The surface of human Stonin-2 that this minibinder covered was an exposed strand and its neighbouring loops, where hydrophobic side chains lay among charged ones. All structures and binding effects here were computed, and experiments might tell a different story.

The target sequence was: EEEITVDVRDEFSGIVSKGDNQILQHHVLTRIHILSFLSGLAECRLGLNDILVKGNEIVLRQDIMPTTTTKWIKLHECRFHGCVDEDVFHNSRVILFNPLDACRFELMRFRTVFAEKTLPFTLRTATSVNGAEVEVQSWLRMSTGFSANRDPLTQVPCENVMIRYPVPSEWVKNFRRESVLGEKSLKAKVNRGASFGSTSVSGSEPVMRVTLGTAKYEHAFNSIVWRINRLPDKNSASGHPHCFFCHLELGSDREVPSRFANHVNVEFSMPTTSASKASVRSISVEDKTDVRKWVNYSAHYSYQVALGSIW

The 98-residue binder started as: KVKVVELKVEGMDGPTREAWEDAMKIQEALKKLPGVKVVRVEIEDGTVYVIYDPSKTSPEEIIKAIEEAGFKAELVAVIDSPEELAKAMARYDKELKE

Backbone model:
């Protein structure tokens, strides 16, 4: 049976302000992938909500895809697979291509901008450093300014949320081994060092507490990582903050680095939505009238939250 | 401040490469006219919607431009009620506010 699937994936990256998480700078990269099962020579036309096309569409009504947005977007730095006729794109903004059969491939990519004024949630973080002691607290709140959060019936979750608090490597060397909260997250590391003796006597294992998800030190990121499977949590009251607390005690303040990371890293995915409101308006397959057409949207977010001069 | 004219282009029928190419020729010809802002072509039956500035052009001049491009077109309607304009341009209703 004849079928074409168009996957639209946005990748948001950026930097947001301390406290209220105002977007200070950002980029969105959109990638479009095709998977098709079409007989014969199948020439396809893809129409996006490209502002340069606005109102000037050439359509067959059967090719119109369900409306997902009223916005029109600017496409910058478009790059195309070799199967795309770039002259047609230049002249008409229609993506004319002959897809690779039964093979998922990247049709095109472009840069654009985030379509919202706020991110799906805010992360406020407070830190204090007193000699060899560091405390970090974060409050995470769902943002009412983000469109998908305003209507429970249309809410799209943030999935696999990862909040990374960079820890200088010198601090990691100074963790004490004690039976406190977070013991499991640090236990394997101490065991890996057991062959070098047990002469490390300074500092204490971090105390880590969360109201949602888990927190532990992850060597792969050189960070304390707060992981949340899904936001909003289905049991959370509207507007309820989710909290992270961490207390670090080093054995010597001589070894406290003068510099900490000036940011916290936030990463998550949102299914079934786009960050830019990039949208497929039409899919045409030449000389065919009975083709199943699918469009999927997803977004991945990876950004930094500024903390100021003290970690 | 703008009007919409609905036209019917004869001989345009269905989803063929020829129909796409003809639609592109019509768009190209009409975009050369001063006052034409938007040209939407529906290729299954040759329906053309043109948003234009009536102080700069007219349905007659629009039809003439199509005929000079090698196509025969007839006027179906001039759309100037807000409701009818919105129905005709549902996918592009934001343009009417610009």
């Amino acid at each position: 049976e004849e079928e074409i699937t168009v996957d639209v994936r946005d990748e948001f990256s950026g930097i947001v302000s301390k406290g209220d998480n105002q977007i200070l700078q950002h980029h969105v990269l959109t990638r479009i992938h095709i998977l098709s099962f079409l007989s014969g020579l199948a020439e396809c036309r893809l129409g996006l909500n490209d502002i340069l096309v606005k109102g000037n569409e050439i359509v067959l009504r059967q090719d119109i895809m369900p409306t997902t947005t009223t916005k029109w977007i600017k496409l910058h730095e478009c790059r195309f697979h070799g199967c795309v006729d770039e002259d047609v794109f230049h002249n008409s903004r229609v993506i004319l291509f002959n897809p690779l059969d039964a093979c998922r491939f990247e049709l095109m990519r472009f840069r654009t901008v985030f379509a919202e004024k706020t991110l799906p949630f805010t992360l406020r973080t407070a830190t204090s450093v007193n000699g060899a002691e560091v405390e970090v607290q974060s409050w995470l709140r769902m943002s009412t300014g983000f469109s998908a959060n305003r209507d429970p019936l249309t809410q799209v979750p943030c999935e696999n949320v990862m909040i990374r608090y960079p820890v200088p490597s010198e601090w990691v060397k100074n963790f004490r081994r004690e039976s406190v909260l977070g013991e499991k997250s640090l236990k394997a590391k101490v065991n890996r060092g057991a062959s070098f003796g047990s002469t490390s006597v300074s500092g204490s294992e971090p105390v880590m507490r969360v109201t949602l998800g888990t927190a532990k030190y992850e060597h792969a990121f050189n960070s304390i990582v707060w992981r949340i499977n899904r936001l909003p949590d289905k049991n959370s009251a509207s507007g309820h903050p989710h909290c992270f607390f961490c207390h670090l005690e080093l054995g010597s303040d001589r070894e406290v680095p003068s510099r900490f990371a000036n940011h916290v890293n936030v990463e998550f995915s949102m299914p079934t939505t786009s960050a830019s409101k990039a949208s497929v308006r039409s899919i045409s397959v030449e000389d065919k009238t009975d083709v199943r057409k699918w469009v999927n949207y997803s977004a991945h977010y990876s950004y930094q939250v500024a903390l100021g001069s003290i970690w | 401040k703008v009007k919409v004219v609905e036209l019917k282009v004869e001989g345009m029928d269905g989803p063929t490469r020829e129909a796409w190419e003809d639609a592109m020729k019509i768009q190209e010809a009409l975009k050369k006219l001063p006052g034409v802002k938007v040209v939407r072509v529906e290729i299954e039956d040759g329906t053309v919607y043109v948003i234009y500035d009536p102080s700069k052009t007219s349905p007659e001049e629009i039809i003439k431009a199509i005929e000079e491009a090698g196509f025969k077109a007839e006027l179906v309607a001039v759309i100037d009620s807000p409701e009818e304009l919105a129905k005709a341009m549902a996918r592009y209703d934001k343009e009417l506010k610009e």

The binder's second strand paired with the target backbone at Glu57 and Val59. Its first helix leaned on target Ile58, while binder Glu42, Glu44 and Asp45 formed salt bridges with target Arg61. Each design was built on the current lead, the best binder up to that point.

The first design combined Trp20Arg in the first helix with Glu98Trp at the binder's end, and was predicted to be severely damaging. Trp20 had rested against target Arg45 and Ile58, whereas Glu98 had no lasting partner. The variant could not be placed reliably. Putting a positive charge beside Arg45 was a plausible cause, though the swaps were not tested separately.

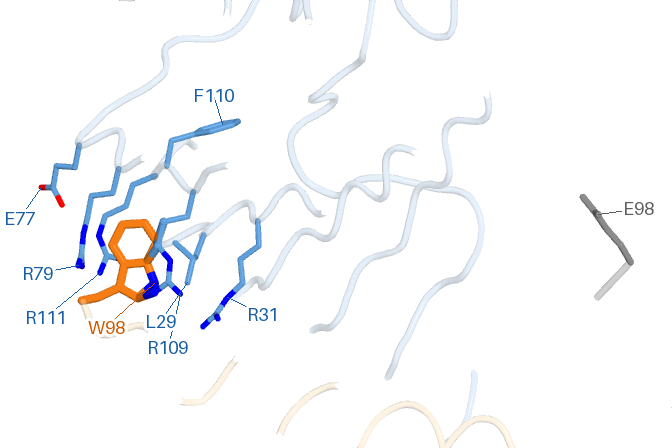
Glu98Trp is shown with the old side chain in gray, the new in orange, and target residues including Arg31, Arg79 and Arg109 in blue. These views use one predicted model apiece and draw its polar contacts as dashes; the text counts only contacts that most of the models share.

Arg40Glu in the second strand, together with Glu44Gln in the following loop, was predicted to be probably damaging. Position 40 went from a salt bridge with target Glu57 to facing it with the same charge. Gln44 hydrogen-bonded to target Gln62 but lost glutamate's links to Arg61. Either loss of charge pairing could have mattered.

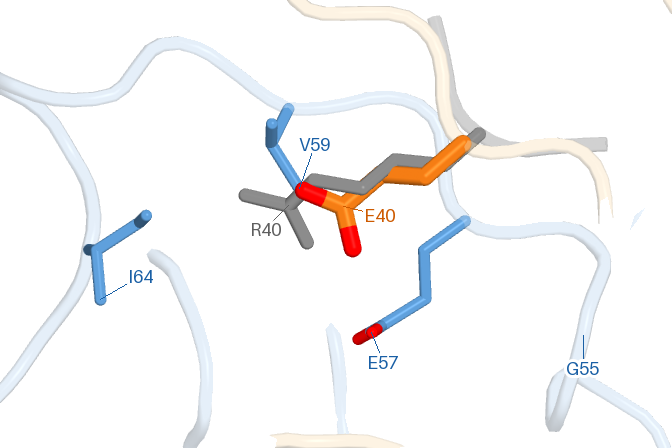
Arg40Glu is shown with target Gly55, Glu57, Val59 and Ile64.

Gln27Phe in the first helix, paired with Glu44Phe, was expected to hurt. Gln27 had touched target Ile58 and hydrogen-bonded to the backbone of Asn56, while Glu44 had paired with target Arg61. Phenylalanine could make neither polar link, but without a dependable model of the complex the cause stayed uncertain.

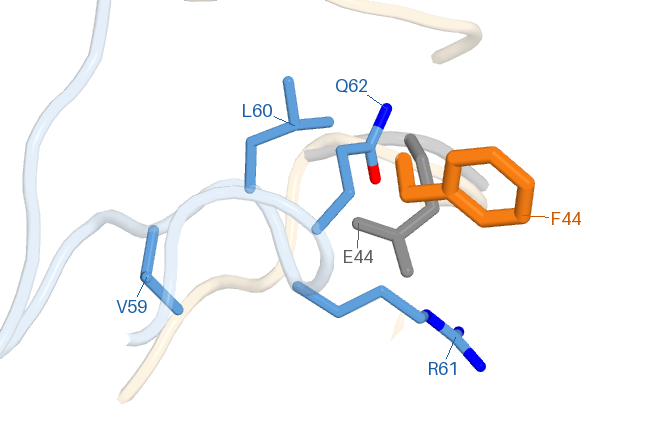
Glu44Phe appears alongside target Val59, Leu60, Arg61 and Gln62.

Gln27Met and Lys31Gln, both in the first helix, were together predicted to strengthen binding. Met27 gave up glutamine's hydrogen bond and lay along target Asn56, Glu57 and Ile58. Gln31 only grazed Asn56, where lysine had rested, and binder Val39 gained a backbone hydrogen bond with target Glu57. A flexible, nonpolar methionine may have fitted this strand well, but neither swap could be credited alone. This design became the current lead.

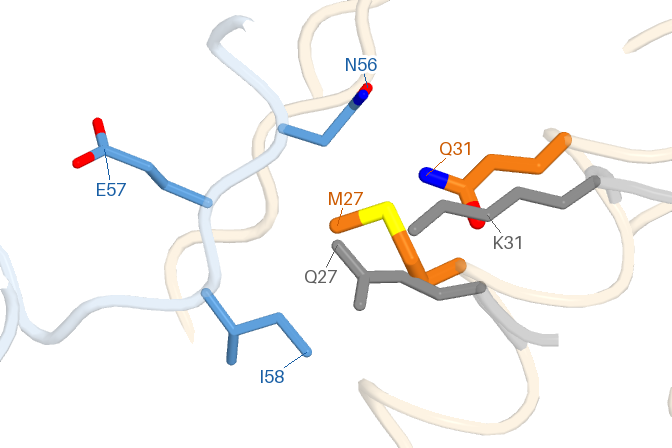
Gln27Met and Lys31Gln are shown with target Asn56, Glu57 and Ile58.

In the third helix, Leu96Val was predicted to be tolerated, with no real change. Leucine had lain against target Ile64, Met65 and Pro66, whereas the shorter valine met Arg61. Binder Glu42 and Glu44 lost some of their links to that arginine at no apparent net cost. The lead kept its leucine.

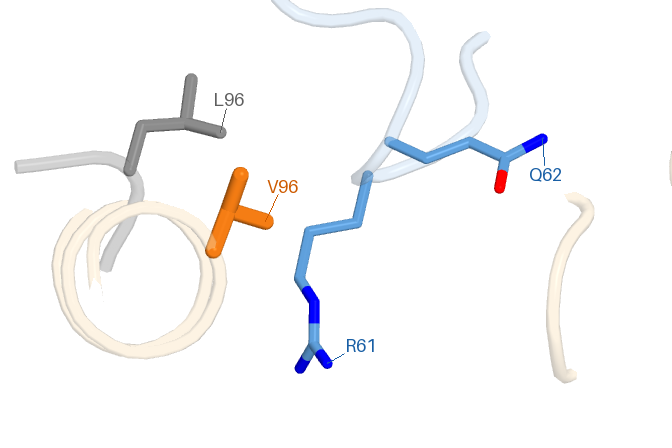
Leu96Val is drawn with target Arg61 and Gln62.

Ala23Val, in the first helix, was predicted to weaken binding greatly. Alanine had sat directly against target Ile58, and with valine no trustworthy arrangement of the two proteins emerged. The likely reading was that this spot had no room for two extra methyl groups, although valine's poorer fit to helices may also have counted.

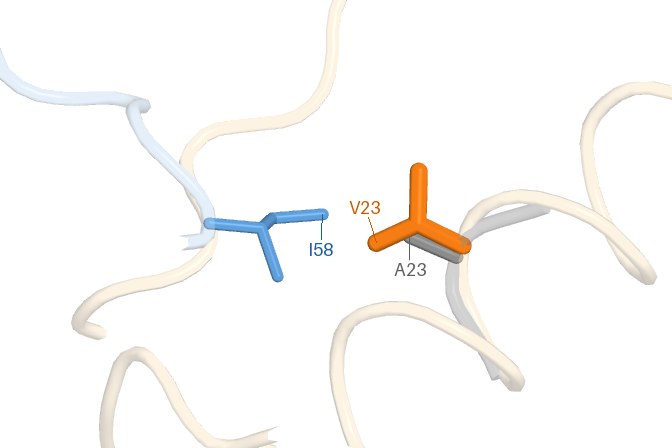
Ala23Val is shown with target Ile58.

Asp93Met, in the third helix, was expected to neither help nor hurt. Aspartate had only brushed target Thr67, while methionine reached Arg61 and Ile64. Elsewhere, binder Arg17 lost its salt bridge to target Glu286, so gains and losses may have cancelled. The swap was not kept.

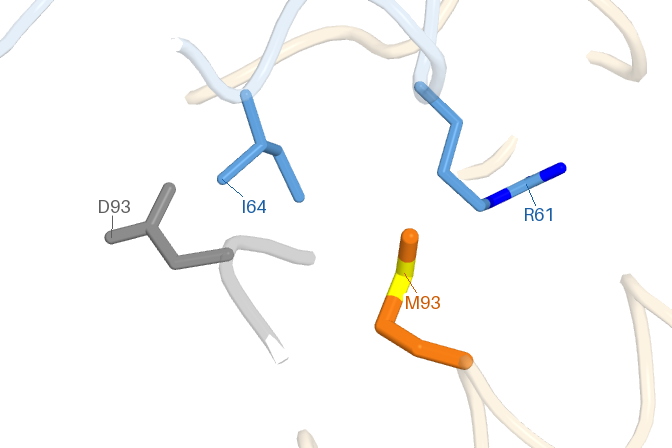
Asp93Met appears with target Arg61 and Ile64.

At the same position, Asp93Trp was predicted to be advantageous. In place of aspartate's glancing contact, the large ring settled against target Gln62. Binder Arg40 traded its salt bridge with target Glu57 for contact with Val59, while binder Arg17 lost its bridge to target Glu286. The broad aromatic surface may have outweighed such losses, and Trp93 joined the current lead.

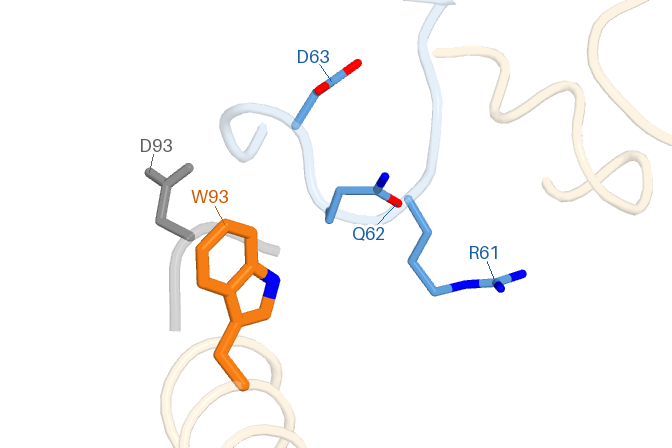
Asp93Trp is shown with target Arg61, Gln62 and Asp63.

Trp93Thr was then predicted to weaken binding. Threonine touched target Ile64 instead of Gln62, and binder Arg40 returned to its salt bridge with target Glu57. Since methionine had also reached Ile64 without benefit, merely touching the target seemed insufficient. Tryptophan's size or its reach to Gln62 may have set it apart, and it stayed.

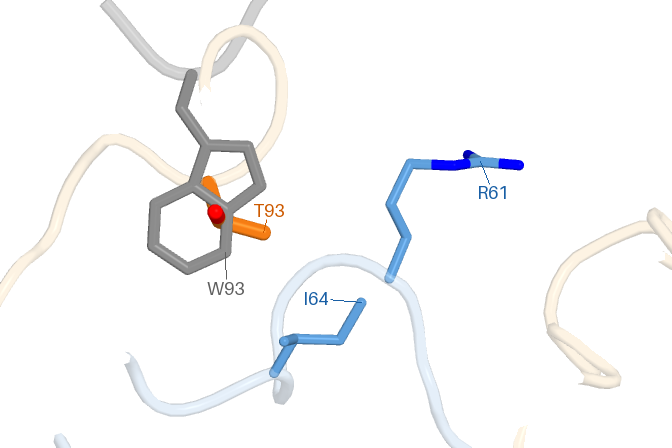
Trp93Thr is drawn with target Arg61 and Ile64.

Met89Ile, one turn earlier in that helix, was expected to hurt. The side chain's contact moved from target Met65 to Pro66, and binder Glu44 lost its salt bridge with target Arg61. The shorter, branched isoleucine may have changed how the helix sat, at a cost that new contacts elsewhere did not repay.

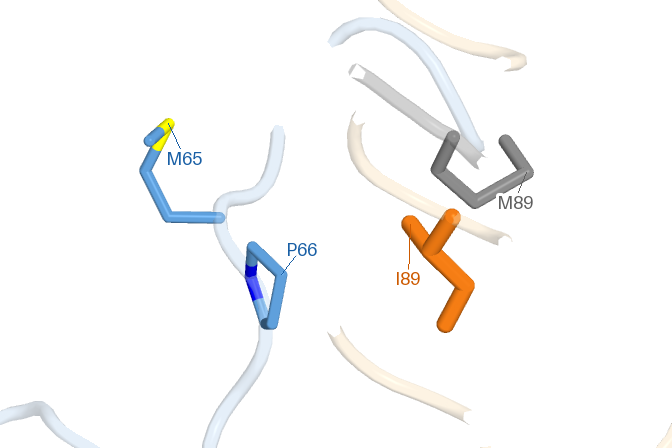
Met89Ile is shown with target Met65 and Pro66.

In the second strand, Glu42Phe was predicted to strengthen binding. Glutamate had formed a salt bridge with target Arg61, whereas phenylalanine lay against both Val59 and Arg61. An aromatic ring can cover a valine and the flat face of an arginine, which may have been worth more than an exposed charge pair. The binder also shifted, restoring its Arg17 bridge to target Glu286 and taking its Trp93 off target Gln62. This design became the current lead.

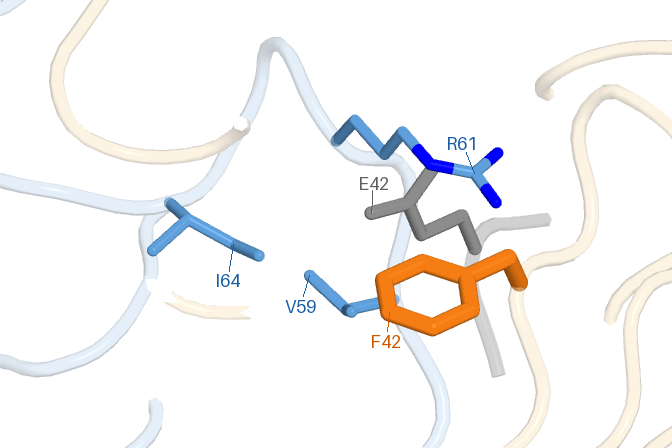
Glu42Phe appears with target Val59, Arg61 and Ile64.

Next door, Val41Thr was predicted to be highly damaging. Threonine kept valine's backbone hydrogen bonds to target Glu57 and Val59, so the local contacts did not explain the result. Binder Arg17 did lose target Glu286, and binder Val39 its bond to target Asn56. Perhaps a hydroxyl group was poorly accommodated where a methyl had been.

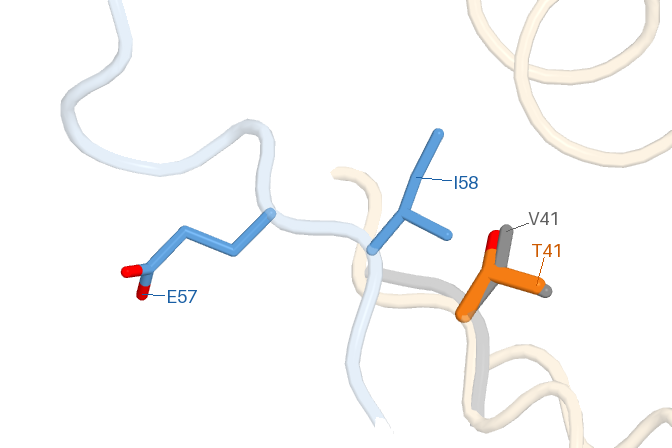
Val41Thr is shown with target Glu57 and Ile58.

Glu95Trp, in the third helix, was predicted to leave binding about the same. Glutamate had no consistent partner, and tryptophan only skimmed target Gly55, presumably burying too little of its ring to matter. The current lead was unchanged.

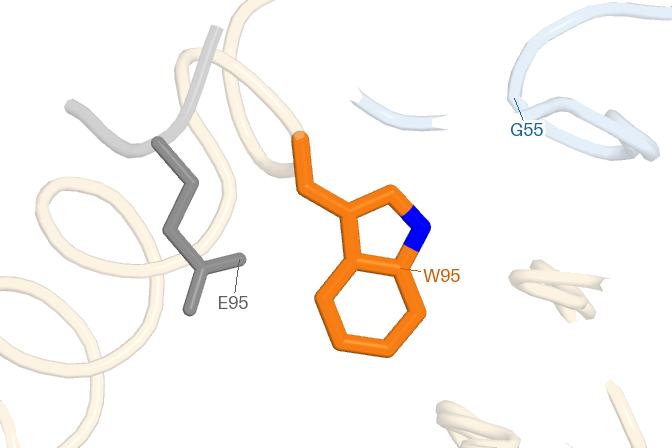
Glu95Trp is drawn with target Gly55.

Glu95Asp was predicted to be tolerated, without gain. Unlike glutamate, aspartate touched target Thr70, hydrogen-bonded to Trp72 and formed a salt bridge with Arg281, while binder Arg17 lost its bridge to target Glu286. The added contacts brought no net advantage, and the swap was left behind.

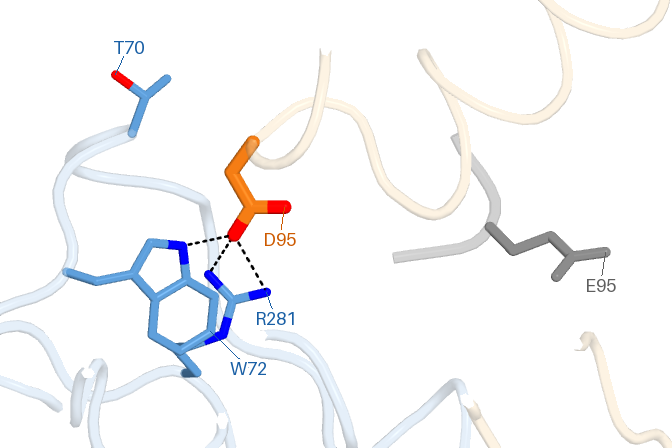
Glu95Asp is shown with target Thr70, Trp72 and Arg281.

The best design overall carried Gln27Met, Lys31Gln, Glu42Phe and Asp93Trp. It was predicted to bind far better than the start, with a confidently modelled interface.

Its sequence was: KVKVVELKVEGMDGPTREAWEDAMKIMEALQKLPGVKVVRVFIEDGTVYVIYDPSKTSPEEIIKAIEEAGFKAELVAVIDSPEELAKAMARYWKELKE

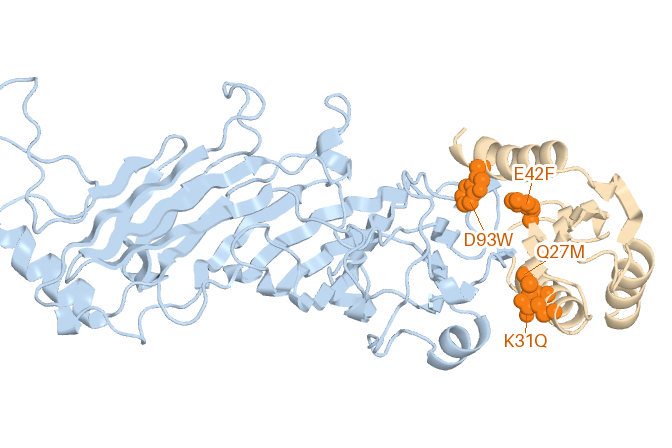
The whole final complex is shown with the target in pale blue, the binder in pale orange, and the side chains that differ from the start as orange spheres.

What the predictions favored, then, was a binder strand whose backbone, at positions 39, 41 and 43, paired with target Glu57 and Val59. That strand did best with nonpolar valine at 41 and an aromatic ring at 42, over target Val59 and Arg61. Around target Ile58, the favored helix presented a hydrophobic face: bulky Trp20, small Ala23, and flexible Met24 and Met27, the last tested only alongside Gln31.

Charge pairs flanked this core, with binder Glu44 and Asp45 meeting target Arg61, and binder Arg17 meeting target Glu43 and Glu286. In the binder's third helix, the predictions preferred methionine at 89 and tryptophan at 93, although neither held a steady target contact in the final model, while 95 and 96 accepted the swaps tried. The clearest things to avoid were extra bulk at 23 and a polar group at 41. On the weaker evidence of paired swaps, the predictions also disfavored a positive charge at 20, a negative charge at 40 and losing the acid at 44.